Student: A tyrosine on a helix of protein MG115, from Mycoplasma genitalium, sits among several hydrophobic side chains of a 92-residue minibinder. How does the interface fit together around it?

The target is: MFANLIAEKLQKLQLSVATAESVTGGLLAHCLTSIDGASNYFNGGVIAYNNQVKINLLNVQSSTIANHGAVSSFCAREMAVGVKQKFQADVGIACSGIAGSKAVENKAIGLLFFCIIIGNKAYDFEFEMNQNNRKDNIELFTNKILESFHYLLTKLA

The starting binder is: MELVEKDGYKHYKFRMPKANAEALFENLDNLDEVEFNPEATGEIATLYIKVDAKTNDIVSIKEKVEPTDEPPTEEDKESFLALKEFLKEILR

Backbone model:
């Protein structure tokens, strides 16, 4: 788990974080807030579990969802922009993916897109791994997001 | 591990047992201390890393993990060492 390392680096760098989660259902925010002193860096988050919430709350363009789907790098990036702005955070992290037993949007189970925005720089990530179990996939997705965030923070430090 | 430069980007490909890739990312502050684990089995990770050719900043990472019945190969070890060196250069 990377949460302790992330918390240490965020406090050293004095960066704040906001999260927008679809597939992870709140687990990403849970991991980030599991560390004492998380209120020093965690501004809040949104569980954007359907398309209308992504559009209305995070300002994802309806055309992005129509053209690329909600499970796409384009949607994840717009979600990250939206949540970063809404919570006035230095970092916005957003994810969208498919953890369940049924493929959607003609995309594979085990597919995850996430975006991490630090300041004015956006970093796009795609991860694909299927443990053939919804709960396991959600945990894998969350760990991959944390791993990638830790990498980016290490690069900054 | 393949370097291709196209449209202003450098594209890297690394393939190795998932556990070996994880060990590198878990130990970014001590990369030289991470050794290839020849007993890592079960899953292969393929990483595609896109780098801005002008700034040398990573702009995207794609990772696909698949099951495998094969033991780690010398090519996997070479890829692990290449990823280690890449991370050292990118991190300073």
């Amino acid at each position: 788990m990377f949460a302790n390392l992330i918390a240490e680096k965020l406090q050293k760098l004095q960066l704040s974080v906001a999260t927008a989660e679809s597939v992870t259902g709140g687990l990403l925010a849970h991991c980030l807030t599991s560390i004492d002193g998380a209120s020093n860096y965690f501004n809040g988050g949104v569980i954007a579990y359907n398309n209308q919430v992504k559009i209305n709350l995070l300002n994802v363009q309806s055309s992005t969802i129509a053209n690329h789907g909600a499970v796409s790098s384009f949607c994840a990036r717009e979600m990250a922009v939206g949540v970063k702005q809404k919570f006035q955070a230095d970092v916005g992290i957003a994810c969208s993916g498919i953890a369940g037993s049924k493929a959607v949007e003609n995309k594979a189970i085990g597919l995850l897109f996430f975006c991490i925005i630090i300041g004015n720089k956006a970093y796009d990530f795609e991860f694909e791994m299927n443990q053939n179990n919804r709960k396991d996939n959600i945990e894998l997705f969350t760990n991959k997001i944390l791993e990638s965030f830790h990498y980016l923070l290490t690069k900054l430090a | 591990m393949e370097l291709v430069e196209k449209d202003g980007y450098k594209h890297y490909k690394f393939r190795m047992p998932k556990a070996n890739a994880e060990a590198l990312f878990e130990n970014l502050d001590n990369l030289d201390e991470v050794e290839f684990n020849p007993e890592a089995t079960g899953e292969i990770a393929t990483l595609y890393i896109k780098v801005d050719a002008k700034t040398n900043d990573i702009v995207s990472i794609k990772e696909k993990v698949e099951p495998t019945d094969e033991p780690p190969t010398e090519e996997d070890k070479e890829s692990f060492l290449a990823l280690k060196e890449f991370l050292k250069e990118i991190l300073r």

Tutor: That is the target's Y151, contacted by binder residues F25, L28, I58, L87 and L91. Alongside it, the binder's fourth strand pairs through backbone hydrogen bonds with the target's D124, E126 and E128. All structures and binding effects here are computed, not measured, and may be mistaken. Each variant is compared with the current lead, initially the starting binder.

Student: What does K62→R/V65→I do on the fourth strand?

Tutor: Predicted affinity is about the same, so neither edit is kept. R62 still lies against the target's E126 but loses the lysine's salt bridge. I65, like the valine, touches target F127 and M129 and keeps the backbone bond to E128.

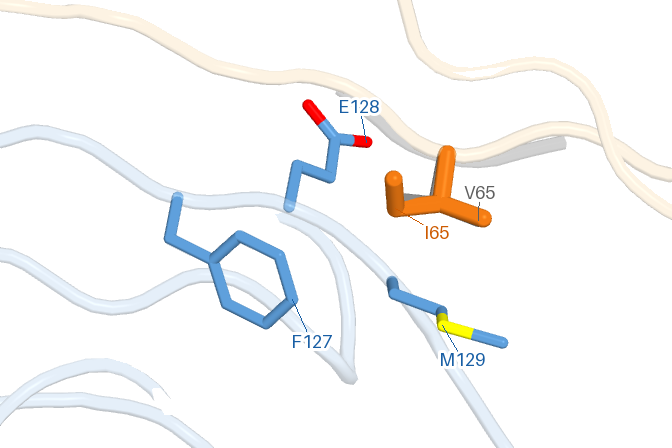
V65→I is shown with the old side chain in gray, the new one in orange, and target F127, E128 and M129 in blue. The close-ups each come from a single predicted structure, whose polar contacts are dashed; some don't hold up in repeat predictions, and the text doesn't count them.

Student: And L91→R, in the second helix?

Tutor: The calculation has no real preference, and leucine stays. It rests against target Y151, T154 and K155, whereas arginine hydrogen-bonds to the backbone of T154. Binder D57 also loses its salt bridge to K155 while gaining packing against target K121. The gains and losses may cancel.

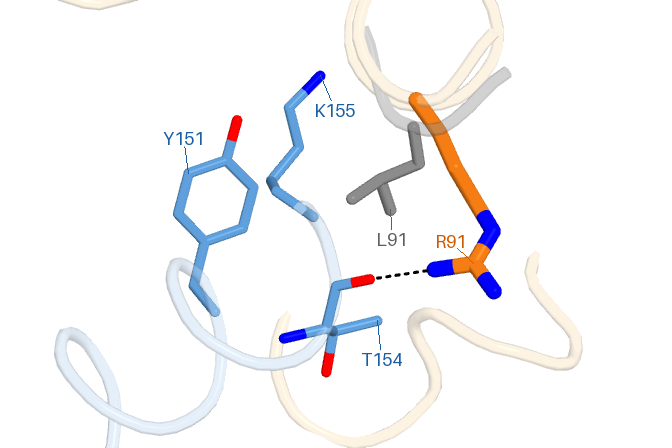
L91→R is shown with target Y151, T154 and K155.

Student: How about A21→V, in the first helix?

Tutor: It is level with the current lead by the score and is not kept. Neither side chain makes steady contact with the target, which probably explains why the added bulk matters little.

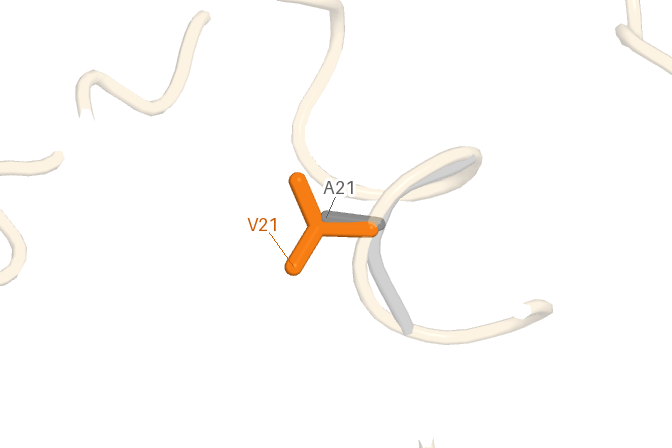
A21→V is shown with no target residue close enough to draw.

Student: What happens with L87→Y/I90→R, in the second helix?

Tutor: Predicted binding is probably weaker, and the pair is dropped. Y87 keeps the leucine's contact with target Y151, but R90 only grazes Y151 and K155, where isoleucine packed against K155. A positive charge may sit poorly beside that target lysine. The binder's fourth strand also loses its salt bridge to E126 and one backbone bond to E128, and neither edit can be blamed alone.

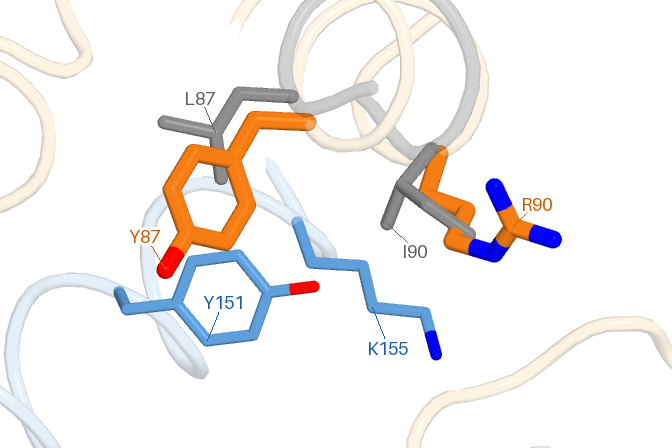
L87→Y/I90→R is shown with target Y151 and K155.

Student: How does K6→E/F25→Y compare?

Tutor: Predicted affinity hardly moves, so the current lead stands. Position 6, on the binder's first strand, has no lasting target contact either way. In the first helix, F25 lies against target E147 and Y151, while Y25 retains only E147. A few contacts disappear elsewhere too, so the contacts alone do not explain the tie.

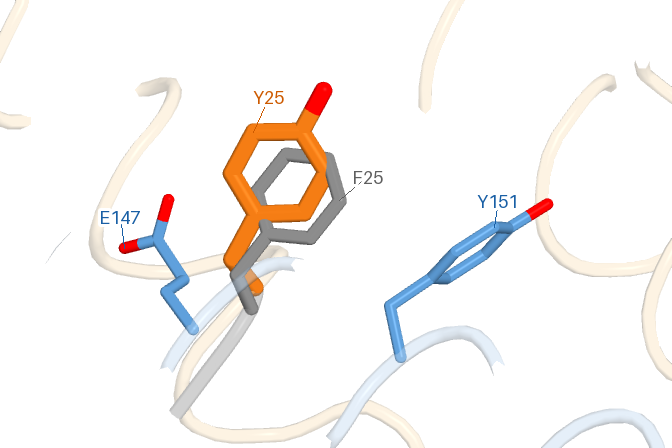
F25→Y is shown with target E147 and Y151.

Student: What about E26→I/L28→N, in the first helix and the following loop?

Tutor: It is expected neither to help nor to hurt, and is set aside. I26 still touches target F2 and adds a hydrogen bond from its backbone to H150. N28 gives up the leucine's contact with target Y151 but stays against T154 and hydrogen-bonds to it. The polar bonds may offset the lost hydrophobic packing.

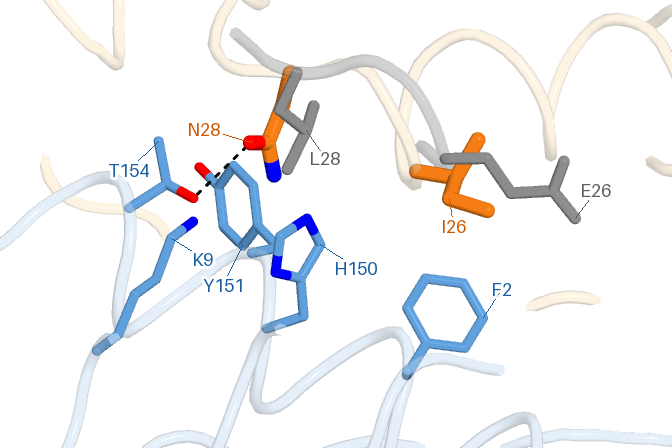
E26→I/L28→N is shown with target F2, K9, H150, Y151 and T154.

Student: What does I58→Y do, in the loop before the fourth strand?

Tutor: Predicted affinity decreases, so it is not kept. Isoleucine touches only target Y151, while tyrosine reaches Y123, Y151, L152 and K155. However, neighboring binder D57 loses its salt bridge to K155, and packing on target F2 and F127 is reduced. The large ring and its polar hydroxyl may fit only at a cost to the surrounding interface.

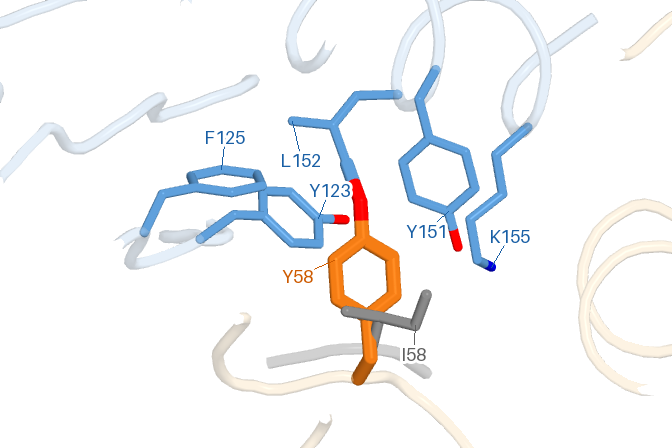
I58→Y is shown with target Y123, F125, Y151, L152 and K155.

Student: And I58→L?

Tutor: This variant is superior by the score and becomes the current lead. Leucine keeps the contact with target Y151 and adds Y123 and F125, with nothing lost elsewhere. It has the same size as isoleucine but branches farther from the backbone, which plausibly lets it settle among these aromatic rings without the bulk of tyrosine.

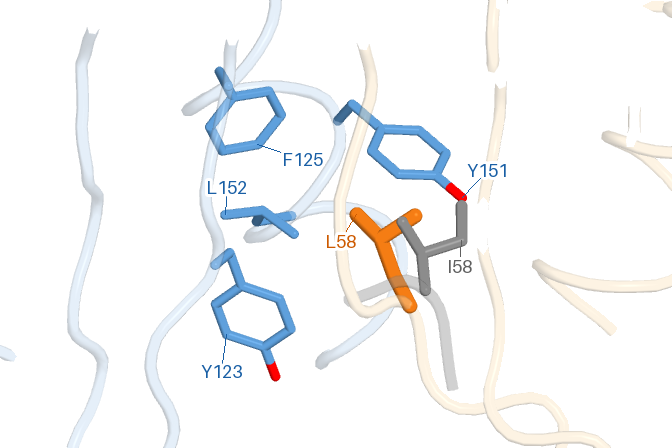
I58→L is shown with target Y123, F125, Y151 and L152.

Student: How does K88→R, in the second helix, fare?

Tutor: The calculation slightly disfavors it, and lysine stays. Neither residue holds a contact with the target. Elsewhere, binder K18 and E43 leave target M129 and binder L58 leaves F125, while binder P67 meets target N130. How the edit would cause those shifts is unclear.

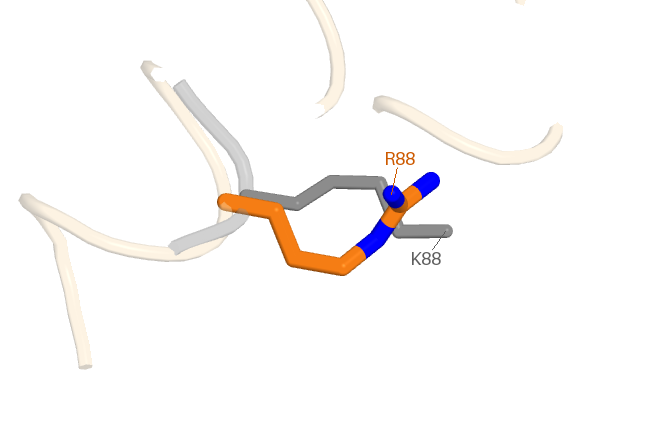
K88→R is shown with no target residue close enough to draw.

Student: What about A23→R/L83→F, one edit in each helix?

Tutor: Predicted binding is essentially unchanged, and neither is carried forward. Both positions lack steady target contacts before and after. New contacts with target N130, including a backbone bond from binder V65, may balance packing lost at target M129, Y151 and F2.

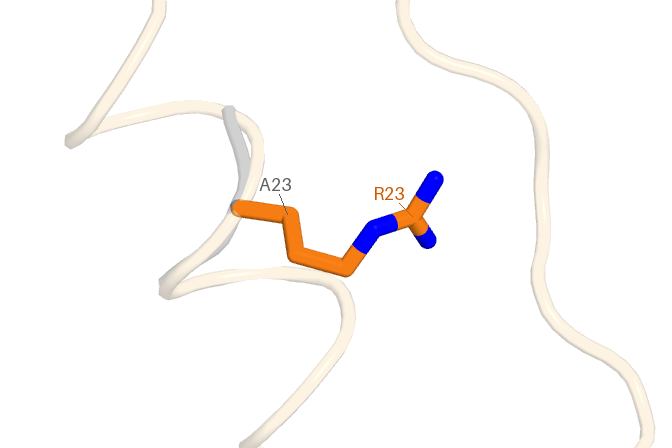
A23→R is shown with no target residue within drawing range.

Student: And E22→D/V59→L, in the first helix and fourth strand?

Tutor: The pair is slightly inferior by the score and is dropped. E22 only brushes target E147, whereas D22 puts its negative charge close to that glutamate. L59 keeps the valine's backbone bond to target D124. Charge repulsion or lost packing, including binder L58 against target F125, could contribute, but the two edits are not separated.

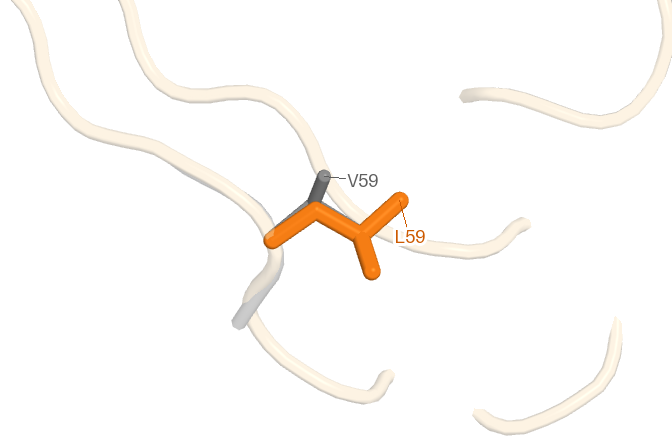
V59→L is shown with no target residue drawn.

Student: What does E63→Y do on the fourth strand?

Tutor: Predicted binding is far weaker, so glutamate stays. Tyrosine preserves the backbone bonds to target E126 and E128 and the contact with F127, but it merely rests against K144, where glutamate forms a salt bridge. That charge pair seems important, even with the target's negative E147 nearby. The ring's bulk may also matter, since binder L58 loses F125 and binder E43 loses M129.

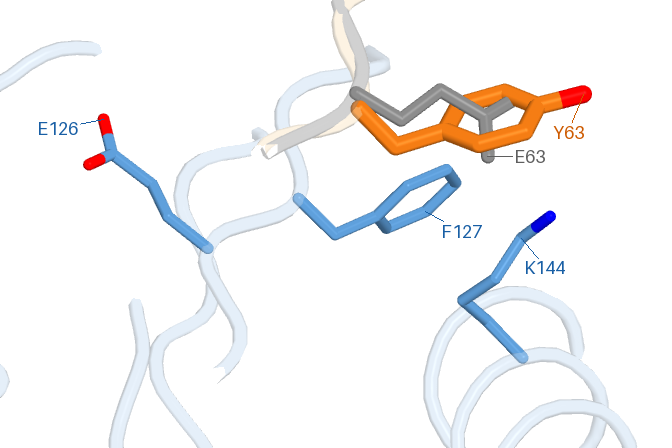
E63→Y is shown with target E126, F127 and K144.

Student: How about L28→M/D29→W, in the loop after the first helix?

Tutor: This is expected to hurt greatly, and the current lead stands. M28 keeps target Y151 but loses T154. W29 trades the aspartate's salt bridge with target K9 for packing on H150 and T154 and a hydrogen bond to H150. Meanwhile, binder F25 comes away from both E147 and Y151. Together the edits may displace the first helix from its seat on the target.

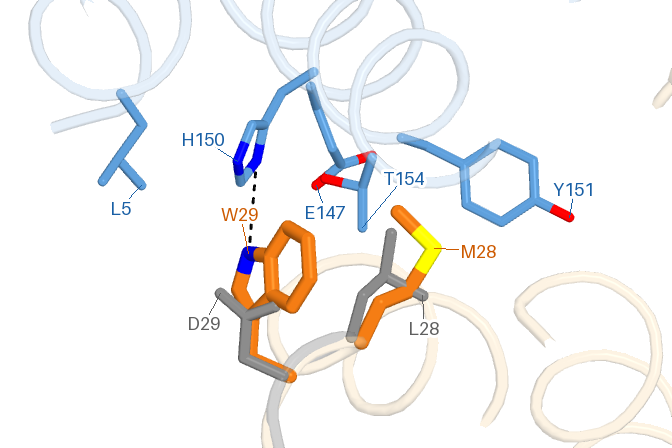
L28→M/D29→W is shown with the old binder laid onto the new pose, beside target L5, E147, H150, Y151 and T154.

Student: What happens with E22→D/E43→Y, in the first helix and third strand?

Tutor: Predicted affinity increases, and both edits join L58 in the current lead. Y43 lies against target M129, as the glutamate did, and an aromatic ring is generally a better partner for methionine's nonpolar, sulfur-containing side chain. D22 again sits near the like charge of target E147. That makes the tyrosine a plausible source of the gain, but no variant tests it alone.

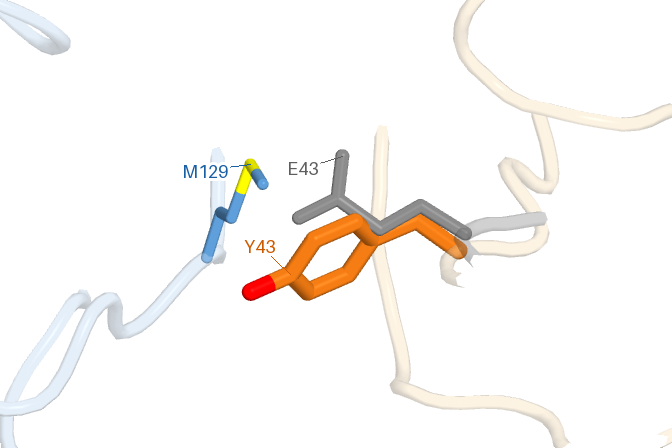
E43→Y is shown with target M129.

Student: And I90→Q, in the second helix?

Tutor: The calculation favors it, and it is carried forward. In the current lead, I90 packs against target K155 and hydrogen-bonds to it through the backbone. Glutamine keeps that bond and replaces the packing with a side-chain hydrogen bond. Its neutral amide can accept a bond from lysine, which may suit this spot better than a hydrocarbon or the positive arginine seen earlier.

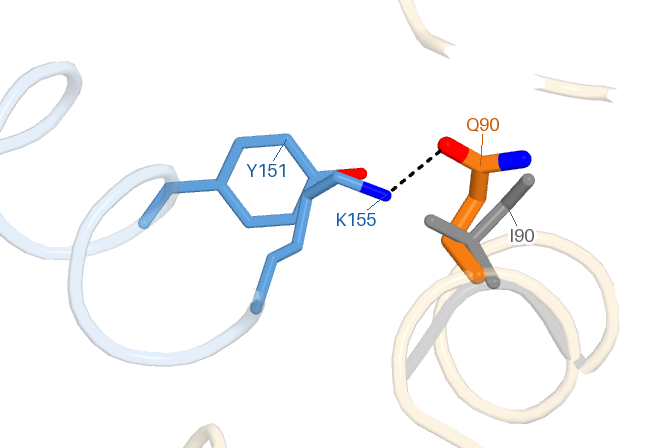
I90→Q is shown with target Y151 and K155.

Student: Which design is best overall?

Tutor: The one carrying E22→D/E43→Y/I58→L/I90→Q. Its predicted binding is far stronger than the starting binder's, and its interface is modelled with confidence.

Its sequence is: MELVEKDGYKHYKFRMPKANADALFENLDNLDEVEFNPEATGYIATLYIKVDAKTNDLVSIKEKVEPTDEPPTEEDKESFLALKEFLKEQLR

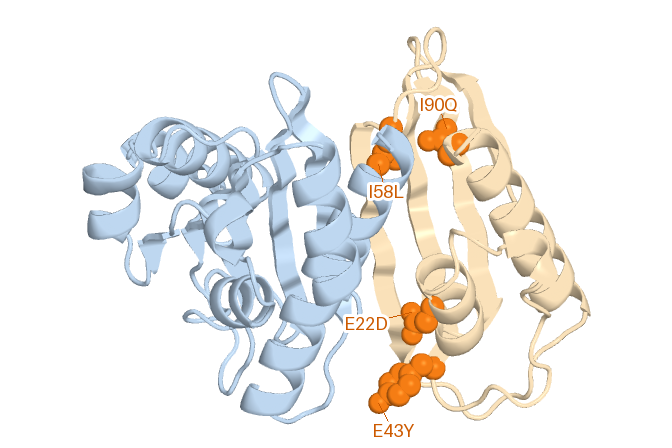
The whole final complex is shown with the target in pale blue, the binder in pale orange, and side chains that differ from the start as orange spheres.

Student: What does this target want from a binder?

Tutor: The predictions favor a strand whose residues 59, 61, 63 and 65 pair with the backbone of target D124, E126 and E128, with glutamate at binder position 63 to meet target K144. They favor leucine at 58 among the target's Y123, F125 and Y151, and a neutral hydrogen-bonding glutamine at 90 beside K155. Tyrosine at 43, against target M129, is favored in combination with D22. Binder F25, L28, L87 and L91 complete the hydrophobic surround of Y151, although some polar replacements at 25, 28 and 91 are tolerated.

The calculation disfavors tyrosine at 58 or 63, methionine and tryptophan together at 28 and 29, and probably tyrosine at 87 with arginine at 90. Several of those larger side chains touch more of the target while contacts are lost elsewhere, so the predictions favor side chains that fit their spot and leave the rest of the interface largely in place.